Interviewer: The target is Phi 11 orf35, from Staphylococcus aureus: MPEIIGIVKVDFTDLEDNRHVYMKGHVYPRKGYDPTDERIKALASVENKRNEQMIYIVNDKLTKKNLSK

The starting design is an antibody Fv: VH: QVQLQESGPGLVKPSETLSLTCTVSGGSISSINNYWGWIRQPPGKGLEWIGSILLFGITFYNPSLKSRVTISVDTSKNQFSLKMNSMTAADTAVYYCARILAEYSDETTAPSALAFDYWGQGTLVTVSS VL: QSALTQPPSVSGAPGQRVAISCTGSSADAVGRGPRHWYQQLPRTAPKLLIYGNDKRPSGVPDRFSGSQSGTSASLVITGLQPEDEADYFCQSHDPRTLIIVFGTGTKVTVL

Modelled complex:
């Protein structure tokens, strides 16, 4: 399954991810959580319980790398 | 080889707004692994982070400055900018723009490193009464 | 509020070892964060020297090394050279809020 990676737009507590608190500027999802495509789309749109977009979707995987040599 | 160059006025009158632009070459301002920042250094003194901007326009500001600072990006010009209102003599400094290379680990959602790996040459801004 | 404290100055003769401390508060998350270090030669922009506590970017000599334990971090320069005479700054961030803080700075003098 392709991993969809997002950047947190506003702080939110994710009830579907065991109440993990995602902070502005952090990556979504955290290690060990595999959200459904439906959940990702809800967080990236206003069609959710908060009526606000909580993440920006980054179409490709974020790079977890050291600075270049 | 990313290069950054500050531009803007070197002299600002008290109470006026400073407006600086950083032009990025040799790389795209829209890279998902890089954030962009403004740092200043009063003559003979230390470095002070002013603020940062990441993709999608998400901004972070030094709490001591946040009420008078705005950082923005113009992707079509590969530039980002600093506006600082209500300048005083205490704001006289060399102003630097820089690239922040973000590093992430598997352990947390937070960046595990936010390091300033490329700097502009700096521009002296004098606030003269 | 958040602060990273460094000694104002240190000195050594050519070939000697110097160490620069960078100490944060246990009361704030910046103080426990990873340290990055910058060298600023006279009248130049800072240059990244060490990141992630102990990693050297390409081109930085191995006589520069870094470490961290708790809220305290250290940059060590061995085999001190005249060209190492510069200002050195540490830096970290709050992992929750992404607020960035520079250390107070240390002038290294080569005798």
């Amino acid at each position: 399954m392709p991993e969809i990676i997002g950047i947190v737009k506003v702080d939110f507590t994710d009830l579907e991810d065991n109440r993990h608190v995602y902070m502005k500027g952090h990556v979504y999802p955290r290690k060990g959580y595999d959200p459904t495509d439906e959940r990702i789309k809800a967080l990236a749109s206003v069609e959710n319980k908060r009526n606000e977009q909580m993440i920006y979707i980054v179409n490709d995987k974020l790079t977890k790398k050291n600075l270049s040599k | 080889q990313v290069q950054l160059q500050e531009s803007g006025p070197g002299l600002v009158k008290p109470s006026e707004t400073l407006s600086l632009t950083c032009t990025v070459s040799g790389g795209s301002i829209s890279s998902i692994n890089n954030y962009w920042g403004w740092i200043r250094q009063p003559p003979g003194k230390g470095l002070e982070w002013i603020g940062s901007i990441l993709l999608f326009g998400i901004t972070f500001y030094n709490p001591s400055l946040k009420s008078r600072v705005t950082i923005s990006v113009d992707t079509s010009k590969n530039q980002f900018s600093l506006k600082m209102n209500s300048m005083t003599a205490a704001d006289t400094a060399v102003y630097y723009c820089a690239r922040i290379l973000a590093e992430y680990s598997d352990e947390t959602t937070a960046p595990s490193a936010l390091a300033f790996d490329y700097w502009g040459q700096g521009t002296l801004v004098t606030v003269s009464s | 509020q958040s602060a990273l404290t460094q000694p104002p100055s240190v000195s050594g003769a050519p070939g000697q070892r110097v160490a620069i401390s960078c100490t944060g508060s246990s009361a704030d998350a910046v103080g426990r964060g990873p340290r990055h270090w910058y060298q600023q030669l006279p009248r130049t922009a800072p240059k990244l020297l060490i990141y992630g506590n102990d990693k050297r970017p390409s081109g930085v000599p191995d006589r520069f090394s870094g470490s961290q334990s708790g809220t305290s971090a250290s940059l060590v320069i061995t085999g001190l050279q005249p060209e190492d005479e510069a200002d050195y700054f540490c830096q970290s961030h709050d992992p929750r809020t992404l607020i960035i803080v520079f250390g107070t700075g240390t002038k290294v003098t080569v005798l």

How does it sit?

Designer: Every structure and outcome here is a computed prediction, and nothing is measured. H: and L: mark the antibody's heavy and light chains, each numbered sequentially; target residues have no prefix. CDR-H1 lies against V58, L62 and T63, while CDR-H2 covers K24 and Y56. In CDR-H3, H:T109 pairs its backbone with that of V27, and CDR-L3 meets G25 and H26.

Interviewer: What happens with H:N33L in CDR-H1 and H:I58L in CDR-H2?

Designer: Predicted binding is improved, and this becomes the working design. The pose shifts, H:L33 trades a hydrogen bond to T63 for packing against V58, and H:L58 reaches K9 as well as K24 and Y56. Leucine plausibly suits the valine and the lysines' hydrocarbon stems, though neither change can be credited alone.

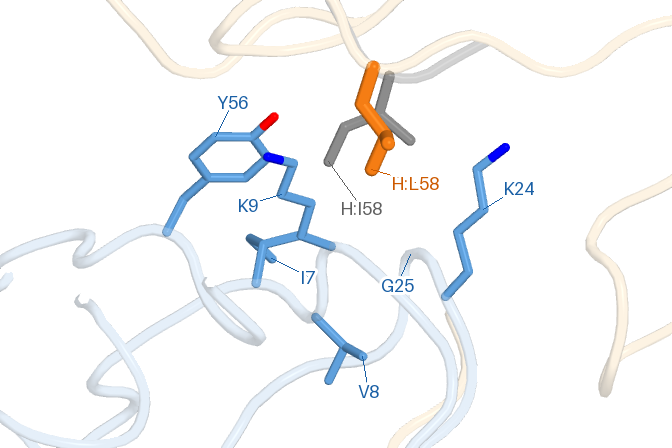
H:I58L near I7, K9, K24 and Y56, with the old side chain gray, the new one orange and target residues blue. The close-ups each come from a single predicted structure, whose polar contacts are dashed; the text follows the consensus of the predictions, so the two can differ.

Interviewer: And H:Y35H in CDR-H1 with H:F56M in CDR-H2?

Designer: Predicted binding is essentially unchanged, so the working design stands. H:H35 loses a faint contact with G25, while H:M56 keeps Y56 and adds I7. A flexible hydrophobic side chain seems able to replace the ring here.

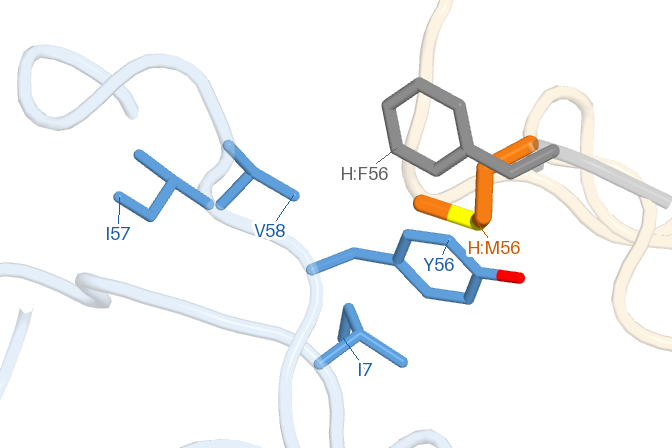
H:F56M beside I7, Y56 and V58.

Interviewer: What about H:Y104T in CDR-H3 with L:R96M in CDR-L3?

Designer: That is a large predicted loss. H:Y104 rests on V27, which the shorter threonine only grazes. L:M96 retains the backbone hydrogen bond to H26 and adds M23, so lost aromatic packing is a likely cause, although removing the arginine may contribute.

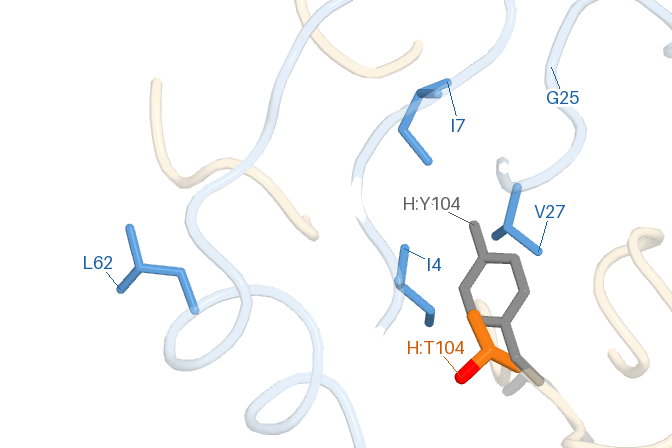
H:Y104T with I4, V27 and L62.

Interviewer: How do H:D106S and H:T109K, both in CDR-H3, fare?

Designer: The modelled interface deteriorates sharply. H:S106 hydrogen-bonds to S68 in a shifted pose. H:K109 keeps the backbone pairing with V27 but loses H26, and H:A110 loses its bond to H26 too. Placing lysine against R30 and K31 may also crowd positive charges together.

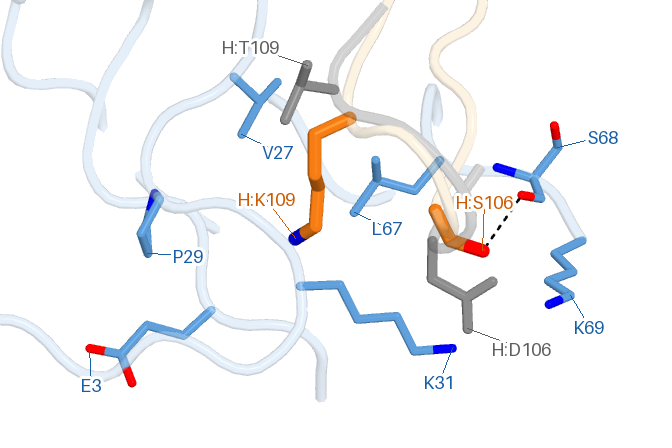
H:T109K and H:D106S with V27, K31 and S68.

Interviewer: And H:E103Y with H:A110Q, in the same loop?

Designer: They are expected to hurt badly. H:Y103 reaches S68 and K69, where glutamate has no stable contact, while H:Q110 lies against H26 without alanine's backbone hydrogen bond. That bond may matter more than extra packing on the target's tail.

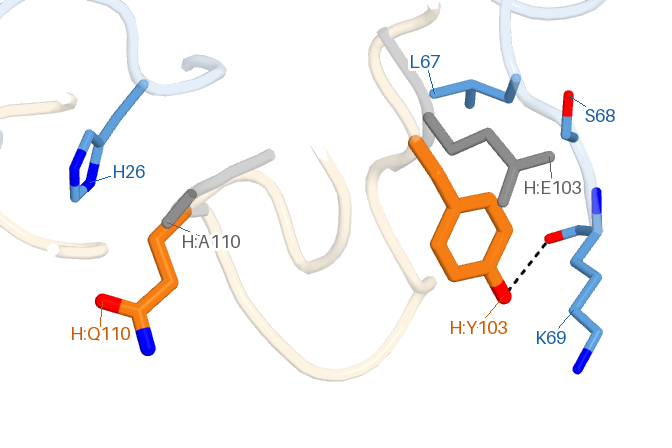
H:E103Y and H:A110Q with H26, S68 and K69.

Interviewer: What does H:F56V do alongside H:A102E in CDR-H3?

Designer: Predicted binding is reduced. H:V56 loses the packing on Y56 and the pose moves; neither H:A102 nor H:E102 holds a steady contact. Valine is probably too short for a gap that phenylalanine and methionine both span.

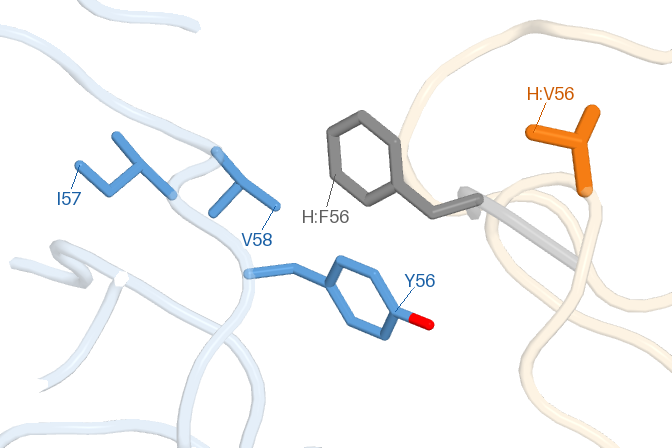
H:F56V near Y56, I57 and V58.

Interviewer: What about H:S30I and H:L33F in CDR-H1?

Designer: The modelled interface improves, and both enter the working design. In a shifted pose, H:F33 lies against M1, T63 and K65 instead of V58, while H:I30 brushes K61 and L62. Nearby, H:S31 bonds to the backbone of K64, and H:I32 pairs backbones with L62. The benefit may come from reseating the whole loop.

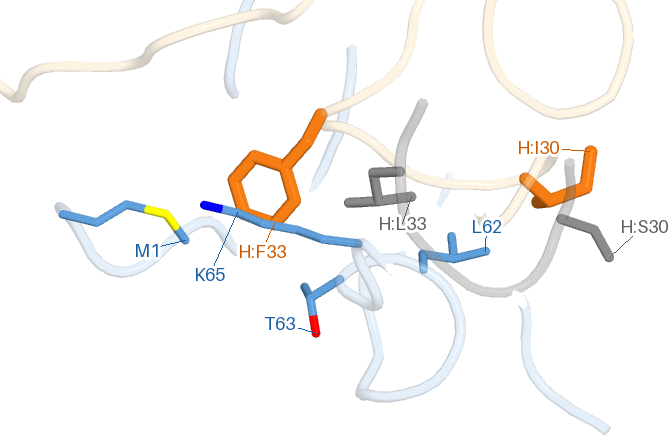
H:L33F and H:S30I with M1, L62, T63 and K65, the old binder laid onto the new pose.

Interviewer: And H:F60Y in CDR-H2 with H:T109V?

Designer: This mutant is predicted to diminish binding greatly. H:Y60 adds hydrogen bonds to the backbone at K24 and G25. H:V109 keeps the V27 pairing but, lacking a hydroxyl, loses the hydrogen bond to H26. Elsewhere, H:L55 leaves I7 and Y56. Those losses may outweigh the new bonds, but the cause is unclear.

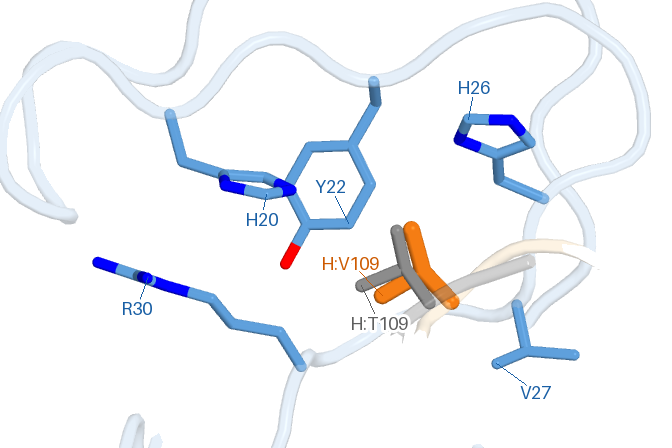
H:T109V among Y22, H26, V27 and R30.

Interviewer: What comes of pairing H:D106S with H:T109G?

Designer: A predicted gain, and both are carried forward. H:S106 exchanges a salt bridge with K31 for a backbone pairing with it, and touches M1. H:G109 gives up H26 and R30 but keeps its backbone bond to V27, so threonine's bond to H26 is dispensable here. Glycine may let the loop settle where lysine or valine cannot. H:D106S also accompanies the lysine, which points to H:G109 as the difference, though the backgrounds differ.

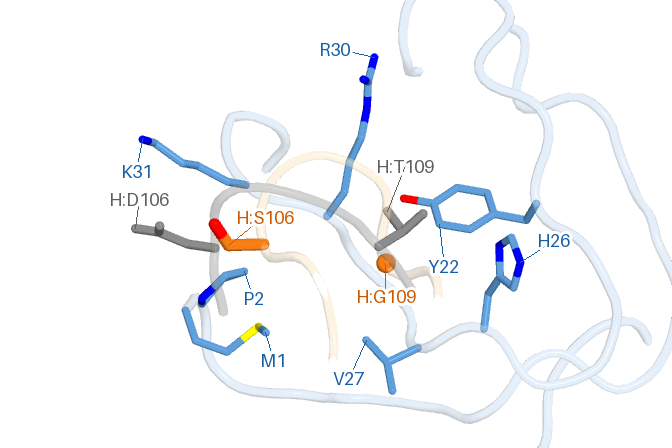
H:T109G and H:D106S with M1, H26, V27 and K31.

Interviewer: How about H:L101P in CDR-H3 with L:P95F in CDR-L3?

Designer: They are expected to hurt. L:F95 only skims M23 and H26, losing proline's backbone bond to H26, and L:L98 comes off G25. Neither H:L101 nor H:P101 steadily touches the target, so any effect there is probably on loop shape.

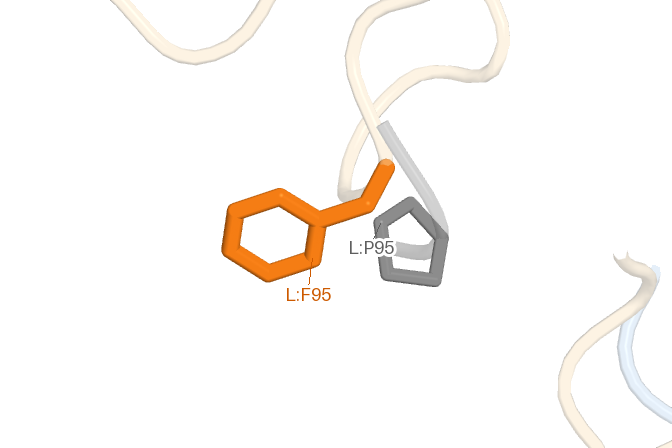
L:P95F, with no target residue near enough to be drawn.

Interviewer: And H:L101P with H:F33Y?

Designer: Predicted binding is greatly reduced. H:Y33 leaves I4 and T63 for S68 and K69, hydrogen-bonding to the backbone of S68, and H:I32 loses its pairing with L62. The hydroxyl may draw CDR-H1 out of place, though H:P101, still without a stable contact, could share the blame.

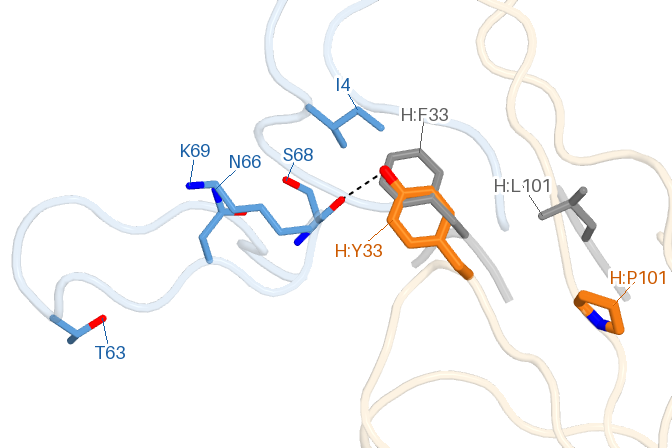
H:F33Y and H:L101P with I4, T63, S68 and K69.

Interviewer: What if L:P95F comes with H:L101Y?

Designer: Predicted binding is about the same, and the working design stays. H:Y101 makes no steady contact, and this time L:F95 keeps the backbone bond to H26. The two L:P95F mutants differ only in H:P101 versus H:Y101, suggesting that proline's rigid backbone is the liability.

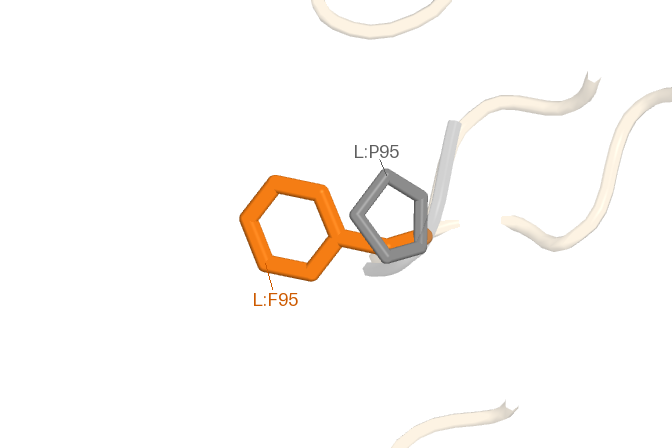
L:P95F in this mutant, with no target residue within drawing range.

Interviewer: What follows from H:I32Y in CDR-H1 and H:E107D in CDR-H3?

Designer: The modelled interface deteriorates. H:D107 preserves the backbone bond to R30 and the salt bridge with K31. As the pose shifts, H:Y32 moves to V58, abandoning I4, T63 and the L62 pairing. The bulkier ring looks the likelier cause.

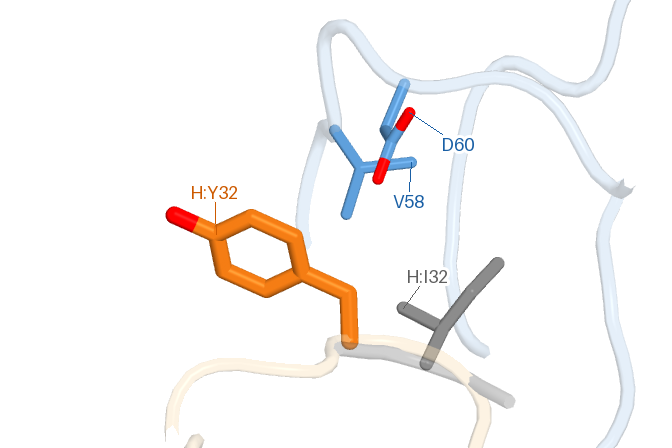
H:I32Y near V58 and D60, the old binder laid onto the new pose.

Interviewer: And H:I30S, restoring the original serine, with H:S105T in CDR-H3?

Designer: That gives a predicted loss. H:S30, like isoleucine, only brushes the target. H:T105 gains a backbone bond to K31, but H:S106 loses both its K31 pairing and M1, and H:F33 leaves I4. Residues with little contact of their own may be positioning their neighbours.

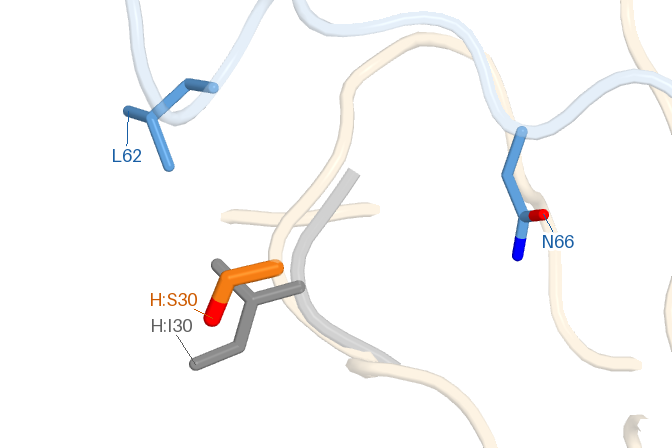
H:I30S near L62 and N66.

Interviewer: What about H:S31N in CDR-H1 with H:T108W in CDR-H3?

Designer: The pair is predicted to diminish binding sharply. H:N31 grazes L62 just as serine does. H:W108 keeps the backbone bond to H20 but moves its packing from H20 to H26, while H:S106 loses M1 and its K31 pairing, and H:F33 loses I4. Tryptophan may be too large for this stretch of loop.

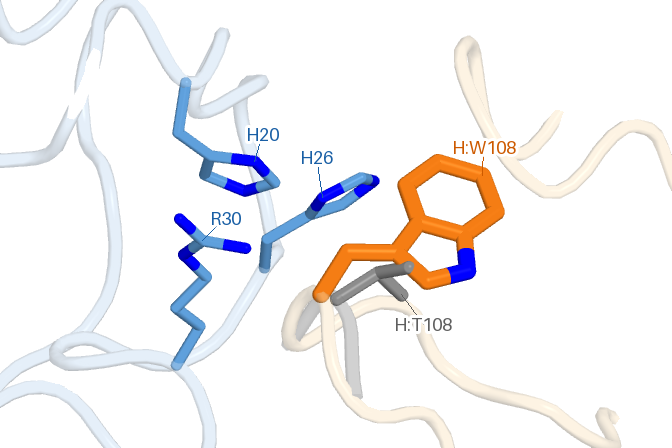
H:T108W with H20, H26 and R30.

Interviewer: Which design comes out best overall?

Designer: The one carrying H:S30I, H:N33F, H:I58L, H:D106S and H:T109G. It shows a large predicted gain over the start, with a confidently modelled interface. Its sequence is: VH: QVQLQESGPGLVKPSETLSLTCTVSGGSIISIFNYWGWIRQPPGKGLEWIGSILLFGLTFYNPSLKSRVTISVDTSKNQFSLKMNSMTAADTAVYYCARILAEYSSETGAPSALAFDYWGQGTLVTVSS VL: QSALTQPPSVSGAPGQRVAISCTGSSADAVGRGPRHWYQQLPRTAPKLLIYGNDKRPSGVPDRFSGSQSGTSASLVITGLQPEDEADYFCQSHDPRTLIIVFGTGTKVTVL

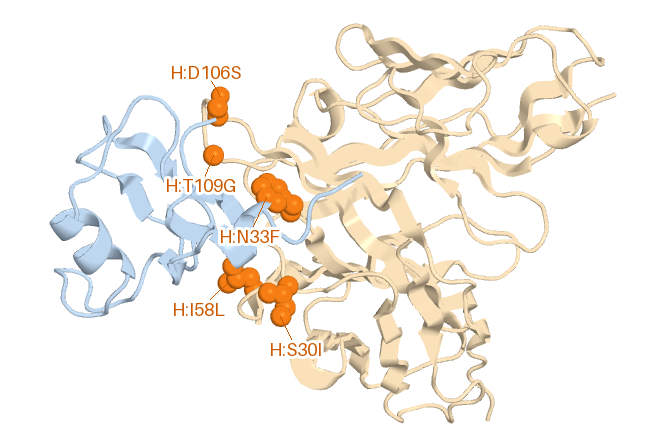
The whole final complex, target pale blue and binder pale orange, with side chains that differ from the start as orange spheres.

Interviewer: What does this target want from a binder?

Designer: The predictions favor hydrophobic packing from CDR-H1 and CDR-H2: H:I32 and H:F33 against I4 and T63, phenylalanine or perhaps methionine at H:56 to reach Y56, and H:L58 among I7, K9, K24 and Y56. In CDR-H3, they favor aromatic H:Y104 on V27, an acid at H:107 facing K31, and small H:S106, H:T108 and H:G109, whose backbones bond to K31, H20 and V27.

Because the changes come in pairs, most single-position preferences are inferences. With that caveat, the predictions argue against shortening H:F56 or H:Y104, tyrosine at H:32 or H:33, proline at H:101, tryptophan at H:108, and lysine or valine at H:109. They also discourage trading established backbone bonds for contacts with the target's tail at S68 and K69.